Scientist: What is the target, and where does the binder sit?

Colleague: It is a ChsH2 C-terminal OB-fold domain-containing protein, possibly just one domain of it. The site spans a short helix near the N-terminus and neighbouring loops and strands. All structures and binding effects here are computed, not measured.

Scientist: Here is the target sequence: MESPAFTFAAHAARQELAYQVDAAGLPLWPPQVRGAGWRVSDGLGTVYATTTLRRAGEEPLDLSLVDLDDGVRLMSRIVGVAPEDVSIGMRVRLTWDGEVPLFTPEQDG

And the starting nanobody, numbered sequentially along its chain: QVQLVESGGGLVQAGGSLRLSCAASGFTFFLFLAYWYRQAPGKEREWVAAIWLFDGSTEYADSVKGRFTISRDNAKNTVYLQMNSLKPEDTAVYYCYVLARRTYWGQGTQVTVSA

In the computational model, does F30I tighten or loosen the complex?

Colleague: Neither; the modelled complex is about as stable. Phe30 in CDR1 lies against the target's Arg77, while isoleucine finds no lasting partner, so that contact seems dispensable. The starting design remains our baseline, the best so far.

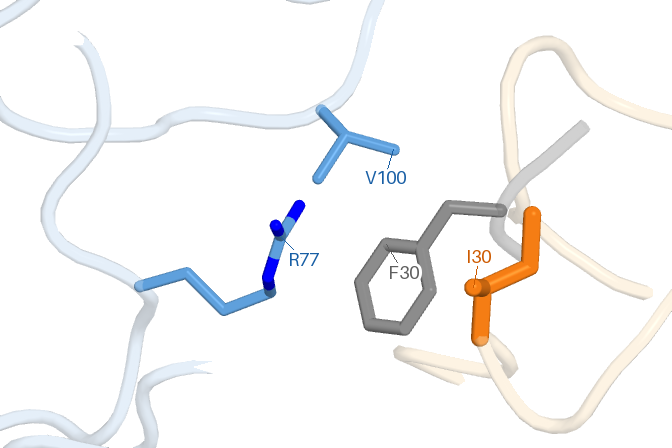
F30I near target Arg77 and Val100, with the old side chain gray, the new one orange and target residues blue. The close-ups each come from a single predicted structure, whose polar contacts are dashed; some don't hold up in repeat predictions, and the text doesn't count them.

Scientist: Tell me if D55L compromises binding.

Colleague: No, predicted binding is essentially intact. Asp55 in CDR2 has no stable contact here, and leucine only grazes the target's Trp29. The baseline stays.

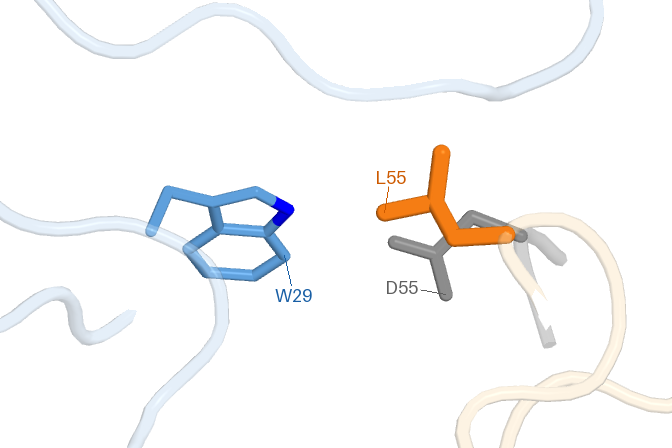
D55L beside target Trp29, with the old binder laid onto the new pose.

Scientist: Predict the outcome of F30I with Y35D on complex formation.

Colleague: It is predicted to be favoured, and this mutant becomes the baseline. Ile30 now touches the target's Leu61. Also in CDR1, Tyr35 rested on the target's helix at Ala5 and Phe6, whereas Asp35 hydrogen-bonds to target Ser3. Binder Tyr37 gains a bond to Ser3's backbone, and binder Leu33 and Glu59 reach target Phe8 and Val33. Since F30I alone changed little, the small polar aspartate probably lets the helix seat better.

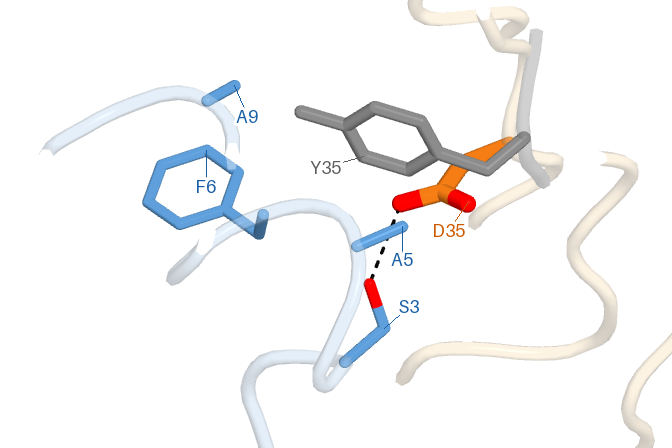
Y35D with target Ser3, Ala5, Phe6 and Ala9.

Scientist: Does S57F tighten or loosen the modelled complex?

Colleague: It tightens it greatly, and is carried forward. Ser57 in CDR2 only brushes the target's Pro30; phenylalanine lies against both Pro30 and Gln32. Aromatic rings pack well on proline, and this may settle the whole loop: binder Asp55 now hydrogen-bonds to target Trp29, and Glu59 to the backbone of target Val33. Binder Tyr97 loses touch with target Ala9.

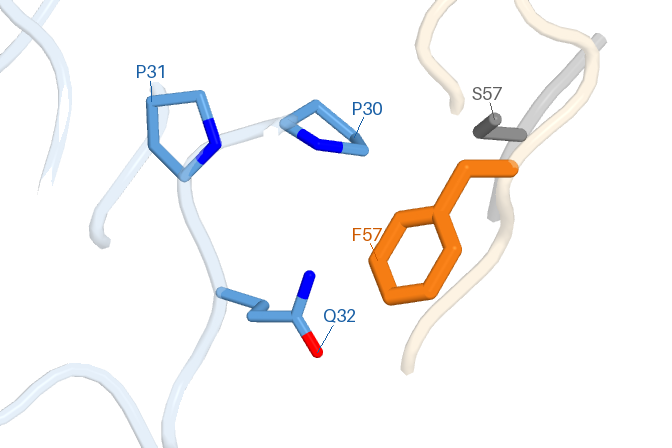
S57F with target Pro30, Pro31 and Gln32.

Scientist: Tell me if R101Y compromises binding.

Colleague: Yes, severely in the prediction, so we keep the baseline. Arg101 in CDR3 forms a salt bridge with the target's Asp97 and a backbone-to-backbone hydrogen bond with its Glu99. Neutral tyrosine cannot form that salt bridge, but the mutant has no reliable placement, so its contacts are unknown.

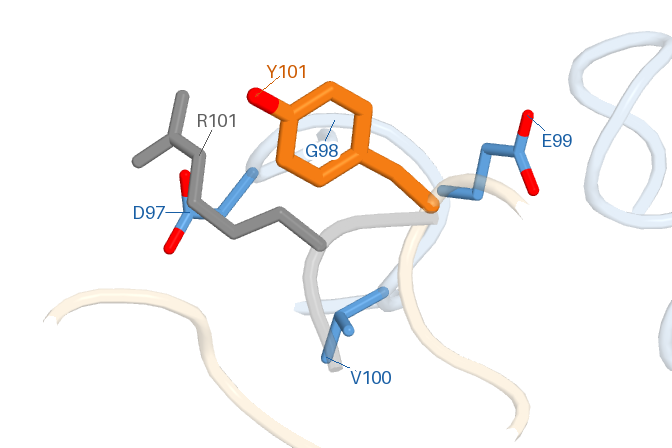
R101Y near target Asp97, Gly98, Glu99 and Val100, with the mutant laid onto the earlier design's pose.

Scientist: What is predicted for D55S with R101G?

Colleague: Complex formation is predicted to be strongly disfavoured. Ser55 loses the bond to target Trp29. Gly101 keeps the backbone bond to target Glu99 but has no side chain for Asp97. Binder Phe54 also leaves target Ser76, while Trp47 gains a backbone bond to target Met1. Either substitution could be responsible, and neither is kept.

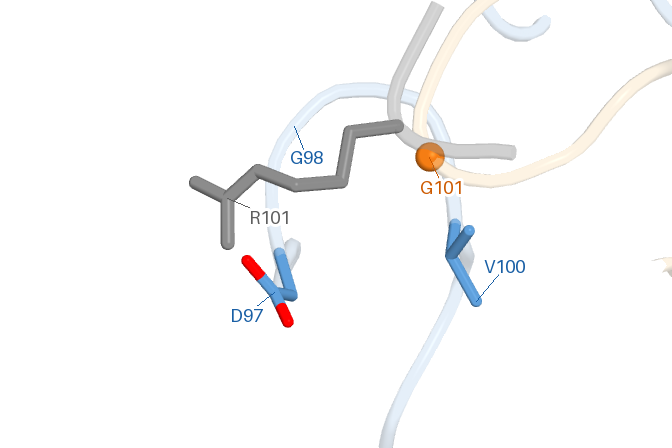
R101G with target Asp97, Gly98 and Val100.

Scientist: In the model, does E59I tighten or loosen the complex?

Colleague: It loosens it considerably, and is dropped. Glu59 in CDR2 lies along target Gln32 and Val33, hydrogen-bonding to the latter's backbone. Isoleucine touches Pro4 and Gln32 but cannot make that bond. Some packing appears elsewhere, yet binder Asp35 loses target Ser3 and Leu33 loses Phe8, suggesting that glutamate helps hold the wider interface in register.

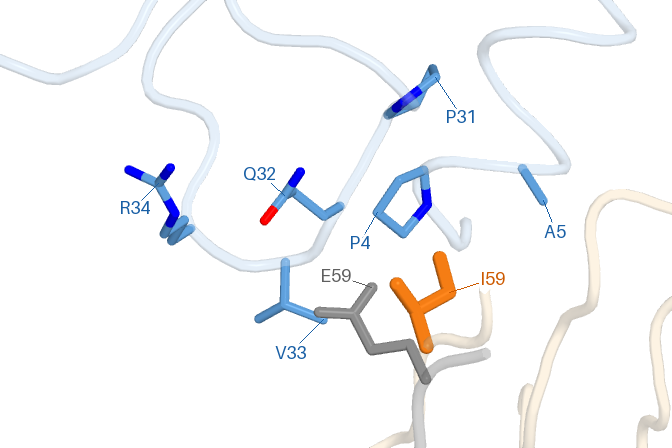
E59I with target Pro4, Ala5, Pro31, Gln32, Val33 and Arg34.

Scientist: Tell me if D35Y compromises binding.

Colleague: Yes, predicted binding falls sharply, so Asp35 stays. The restored tyrosine only skims target Ala5, Phe6 and Ala9. Hydrogen bonds from binder positions 35 and 37 to target Ser3 vanish, as does Asp55's to Trp29. This isolates the value of aspartate; the ring is probably too bulky for a close fit.

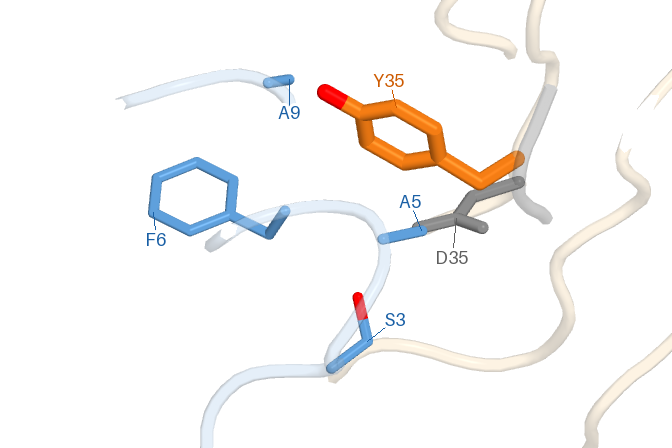
D35Y with target Ser3, Ala5, Phe6 and Ala9.

Scientist: Predict the outcome of D55Y with R101K.

Colleague: Complex formation is predicted to be heavily disfavoured, and the baseline stands. Tyr55 keeps the bond to target Trp29, packs against Trp29, Pro30 and Met75, and bonds to Met75's backbone. Lys101 preserves both the salt bridge and the backbone bond. Binder Phe54 loses target Ser76, but the contacts don't explain so large a fall, and neither substitution can be singled out.

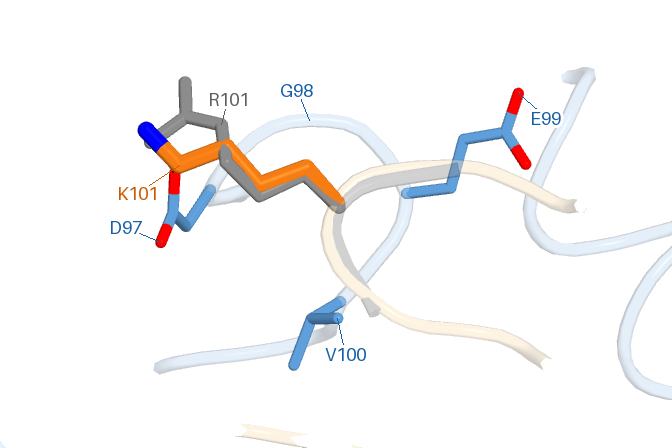
R101K with target Asp97, Gly98, Glu99 and Val100.

Scientist: Do F57Y and R101V together tighten or loosen the modelled complex?

Colleague: They loosen it markedly and are set aside. Tyr57 covers target Pro30 and Gln32 as phenylalanine does. Val101 retains the backbone bond to target Glu99 but loses Asp97. That makes valine the likelier cause, though the added hydroxyl is not cleared, and the lysine mutant shows that a salt bridge alone guarantees nothing.

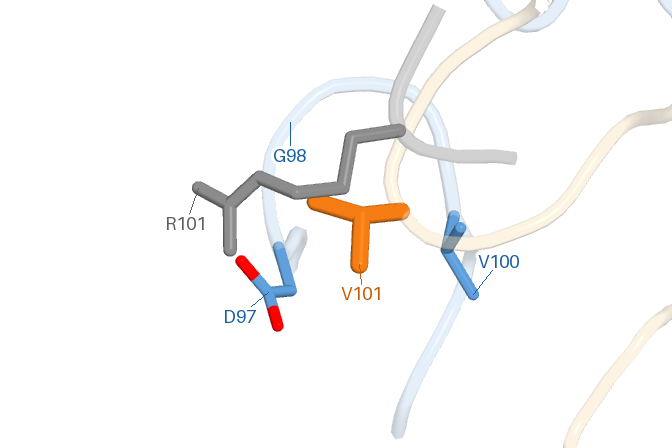
R101V with target Asp97, Gly98 and Val100.

Scientist: Tell me if F29S compromises binding.

Colleague: It doesn't; it is predicted to strengthen it, giving a new baseline. Phe29 in CDR1 has no steady partner, and serine just brushes the target's Asp97. So faint a contact hardly explains the gain; removing an unused hydrophobic ring may help the loop settle.

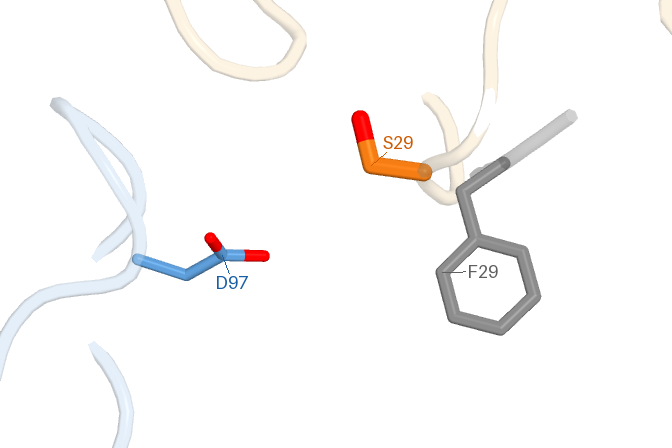
F29S near target Asp97.

Scientist: What does F54S do to complex formation?

Colleague: It is predicted to be disfavoured, so Phe54 stays. This CDR2 ring spreads over target Met75, Ser76 and Arg77, while serine reaches only Met75. The baseline's hydrogen bond from binder Asp55 to the Met75 backbone also goes. The ring seems both to cover this surface and to position its neighbour.

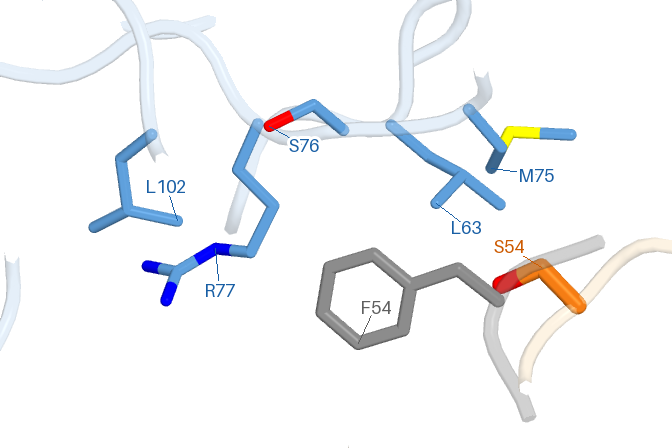
F54S with target Leu63, Met75, Ser76, Arg77 and Leu102.

Scientist: In the model, do S29G and L33F tighten or loosen the complex?

Colleague: Neither, to any clear degree, and the baseline holds. Gly29 gives up the faint touch on target Asp97. In CDR1, Phe33 keeps leucine's contacts with target Ala5 and Phe8 and adds Ala9, but binder Leu99 shifts from Phe8 to Val100. The larger ring seems tolerated, although the two substitutions could offset each other.

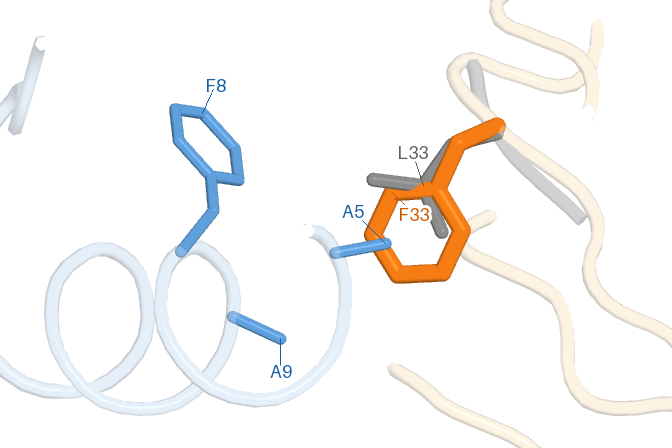
L33F with target Ala5, Phe8 and Ala9.

Scientist: Tell me if D55L compromises binding on this baseline.

Colleague: Yes, the predicted loss is large, and it is not kept. Asp55 now hydrogen-bonds to target Trp29 and the Met75 backbone. Leucine can do neither and merely rests on Pro30, while binder Phe54 loses target Ser76. The same substitution was harmless when Asp55 had no partner, so its cost appears to depend on the surrounding interface.

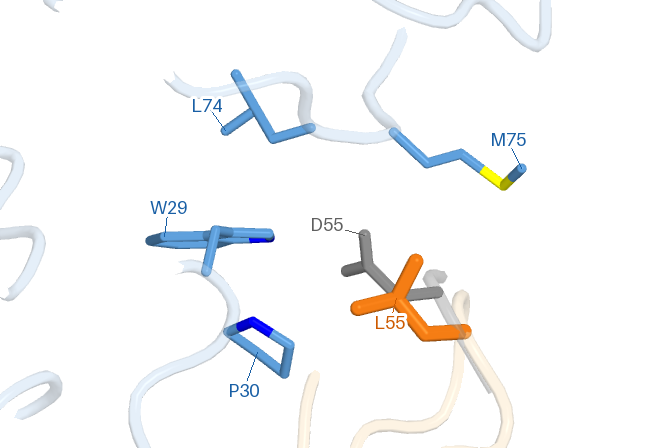
D55L with target Trp29, Pro30, Leu74 and Met75.

Scientist: Predict the outcome of Y97F.

Colleague: It is predicted to leave complex formation about the same, so the baseline is unchanged. The binder's Tyr97 in CDR3 packs against target Phe6; phenylalanine does too, and adds Ala9. The hydroxyl appears unnecessary.

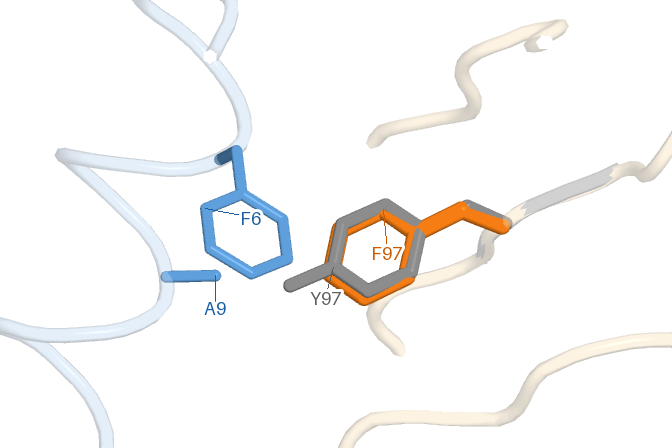
Y97F with target Phe6 and Ala9.

Scientist: Does L99I tighten or loosen the modelled complex?

Colleague: It loosens it substantially, so leucine stays. Leu99 in CDR3 sits against target Phe8, whereas isoleucine meets Ala9 instead. Binder Leu33 also loses Phe8, and Asp35 and Tyr37 lose hydrogen bonds to target Ser3. The two residues are equally large, but branching closer to the backbone probably disturbs how the helix sits.

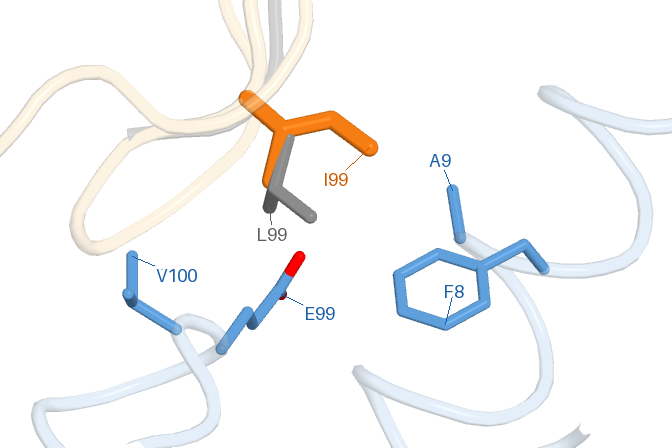
L99I with target Phe8, Ala9, Glu99 and Val100.

Scientist: Tell me if Y97M compromises binding.

Colleague: Yes, binding is predicted to weaken, and Tyr97 stays. Methionine makes only glancing contact with target Phe6, and binder Tyr37 loses its bond to the Ser3 backbone, despite some new packing elsewhere. Since phenylalanine is tolerated, a flat aromatic ring seems to be what Phe6 needs.

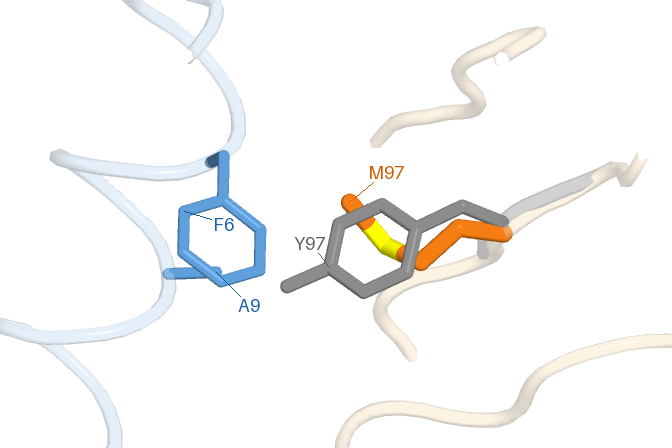
Y97M with target Phe6 and Ala9.

Scientist: What is predicted for D35Y with F57S?

Colleague: Complex formation is predicted to be strongly disfavoured, leaving the baseline in place. Tyr35 trades the bond to target Ser3 for packing on Ala5, and Ser57 keeps Pro30 but loses Gln32. Binder Ile30 gains target Val100 and Leu102, which apparently cannot compensate. Both reversals fit the earlier single substitutions, though their shares here can't be separated.

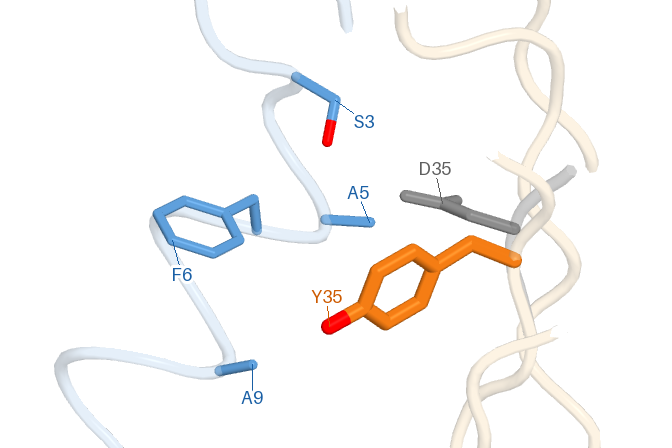
D35Y with target Ser3, Ala5, Phe6 and Ala9.

Scientist: Which design is best overall?

Colleague: The one carrying F29S, F30I, Y35D and S57F. It is predicted to bind far better than the start, with a confidently modelled interface: QVQLVESGGGLVQAGGSLRLSCAASGFTSILFLADWYRQAPGKEREWVAAIWLFDGFTEYADSVKGRFTISRDNAKNTVYLQMNSLKPEDTAVYYCYVLARRTYWGQGTQVTVSA

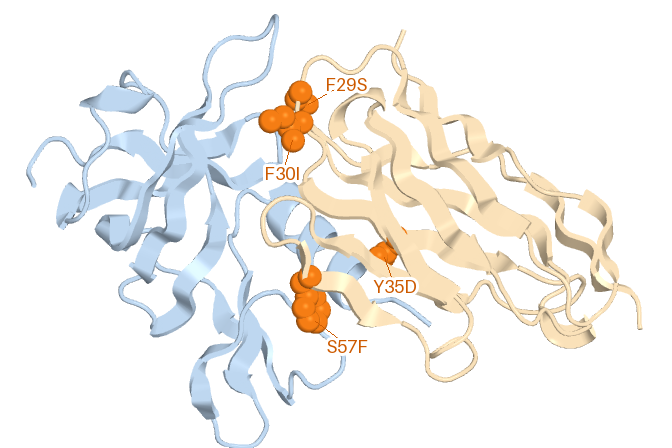
The final complex, with the target pale blue, the binder pale orange and side chains that differ from the start as orange spheres.

Scientist: So what does this target want from a binder?

Colleague: The predictions favour a shaped hydrophobic surface against its helix: binder Leu99, supported by Phe32 and Leu33, on target Phe8, and an aromatic ring at binder position 97, alongside Trp105, on target Phe6. In CDR2 they favour aromatic cover, with Trp52 and Phe57 around target Pro30, and Phe54 over Met75 to Arg77.

They also favour well-placed polar groups: binder Asp35 and Tyr37 for target Ser3, Asp55 for Trp29 and the Met75 backbone, and Glu59 for the Val33 backbone. Binder Arg101, paired with target Asp97, is best retained, since every mutant replacing it fares much worse, though most carry a second substitution. A small residue suits binder position 29, while position 30 seems permissive.

They argue against tyrosine at binder position 35, isoleucine at 99, methionine at 97, serine at 54 or 57, and aliphatic replacements for Asp55 or Glu59 once their hydrogen bonds have formed.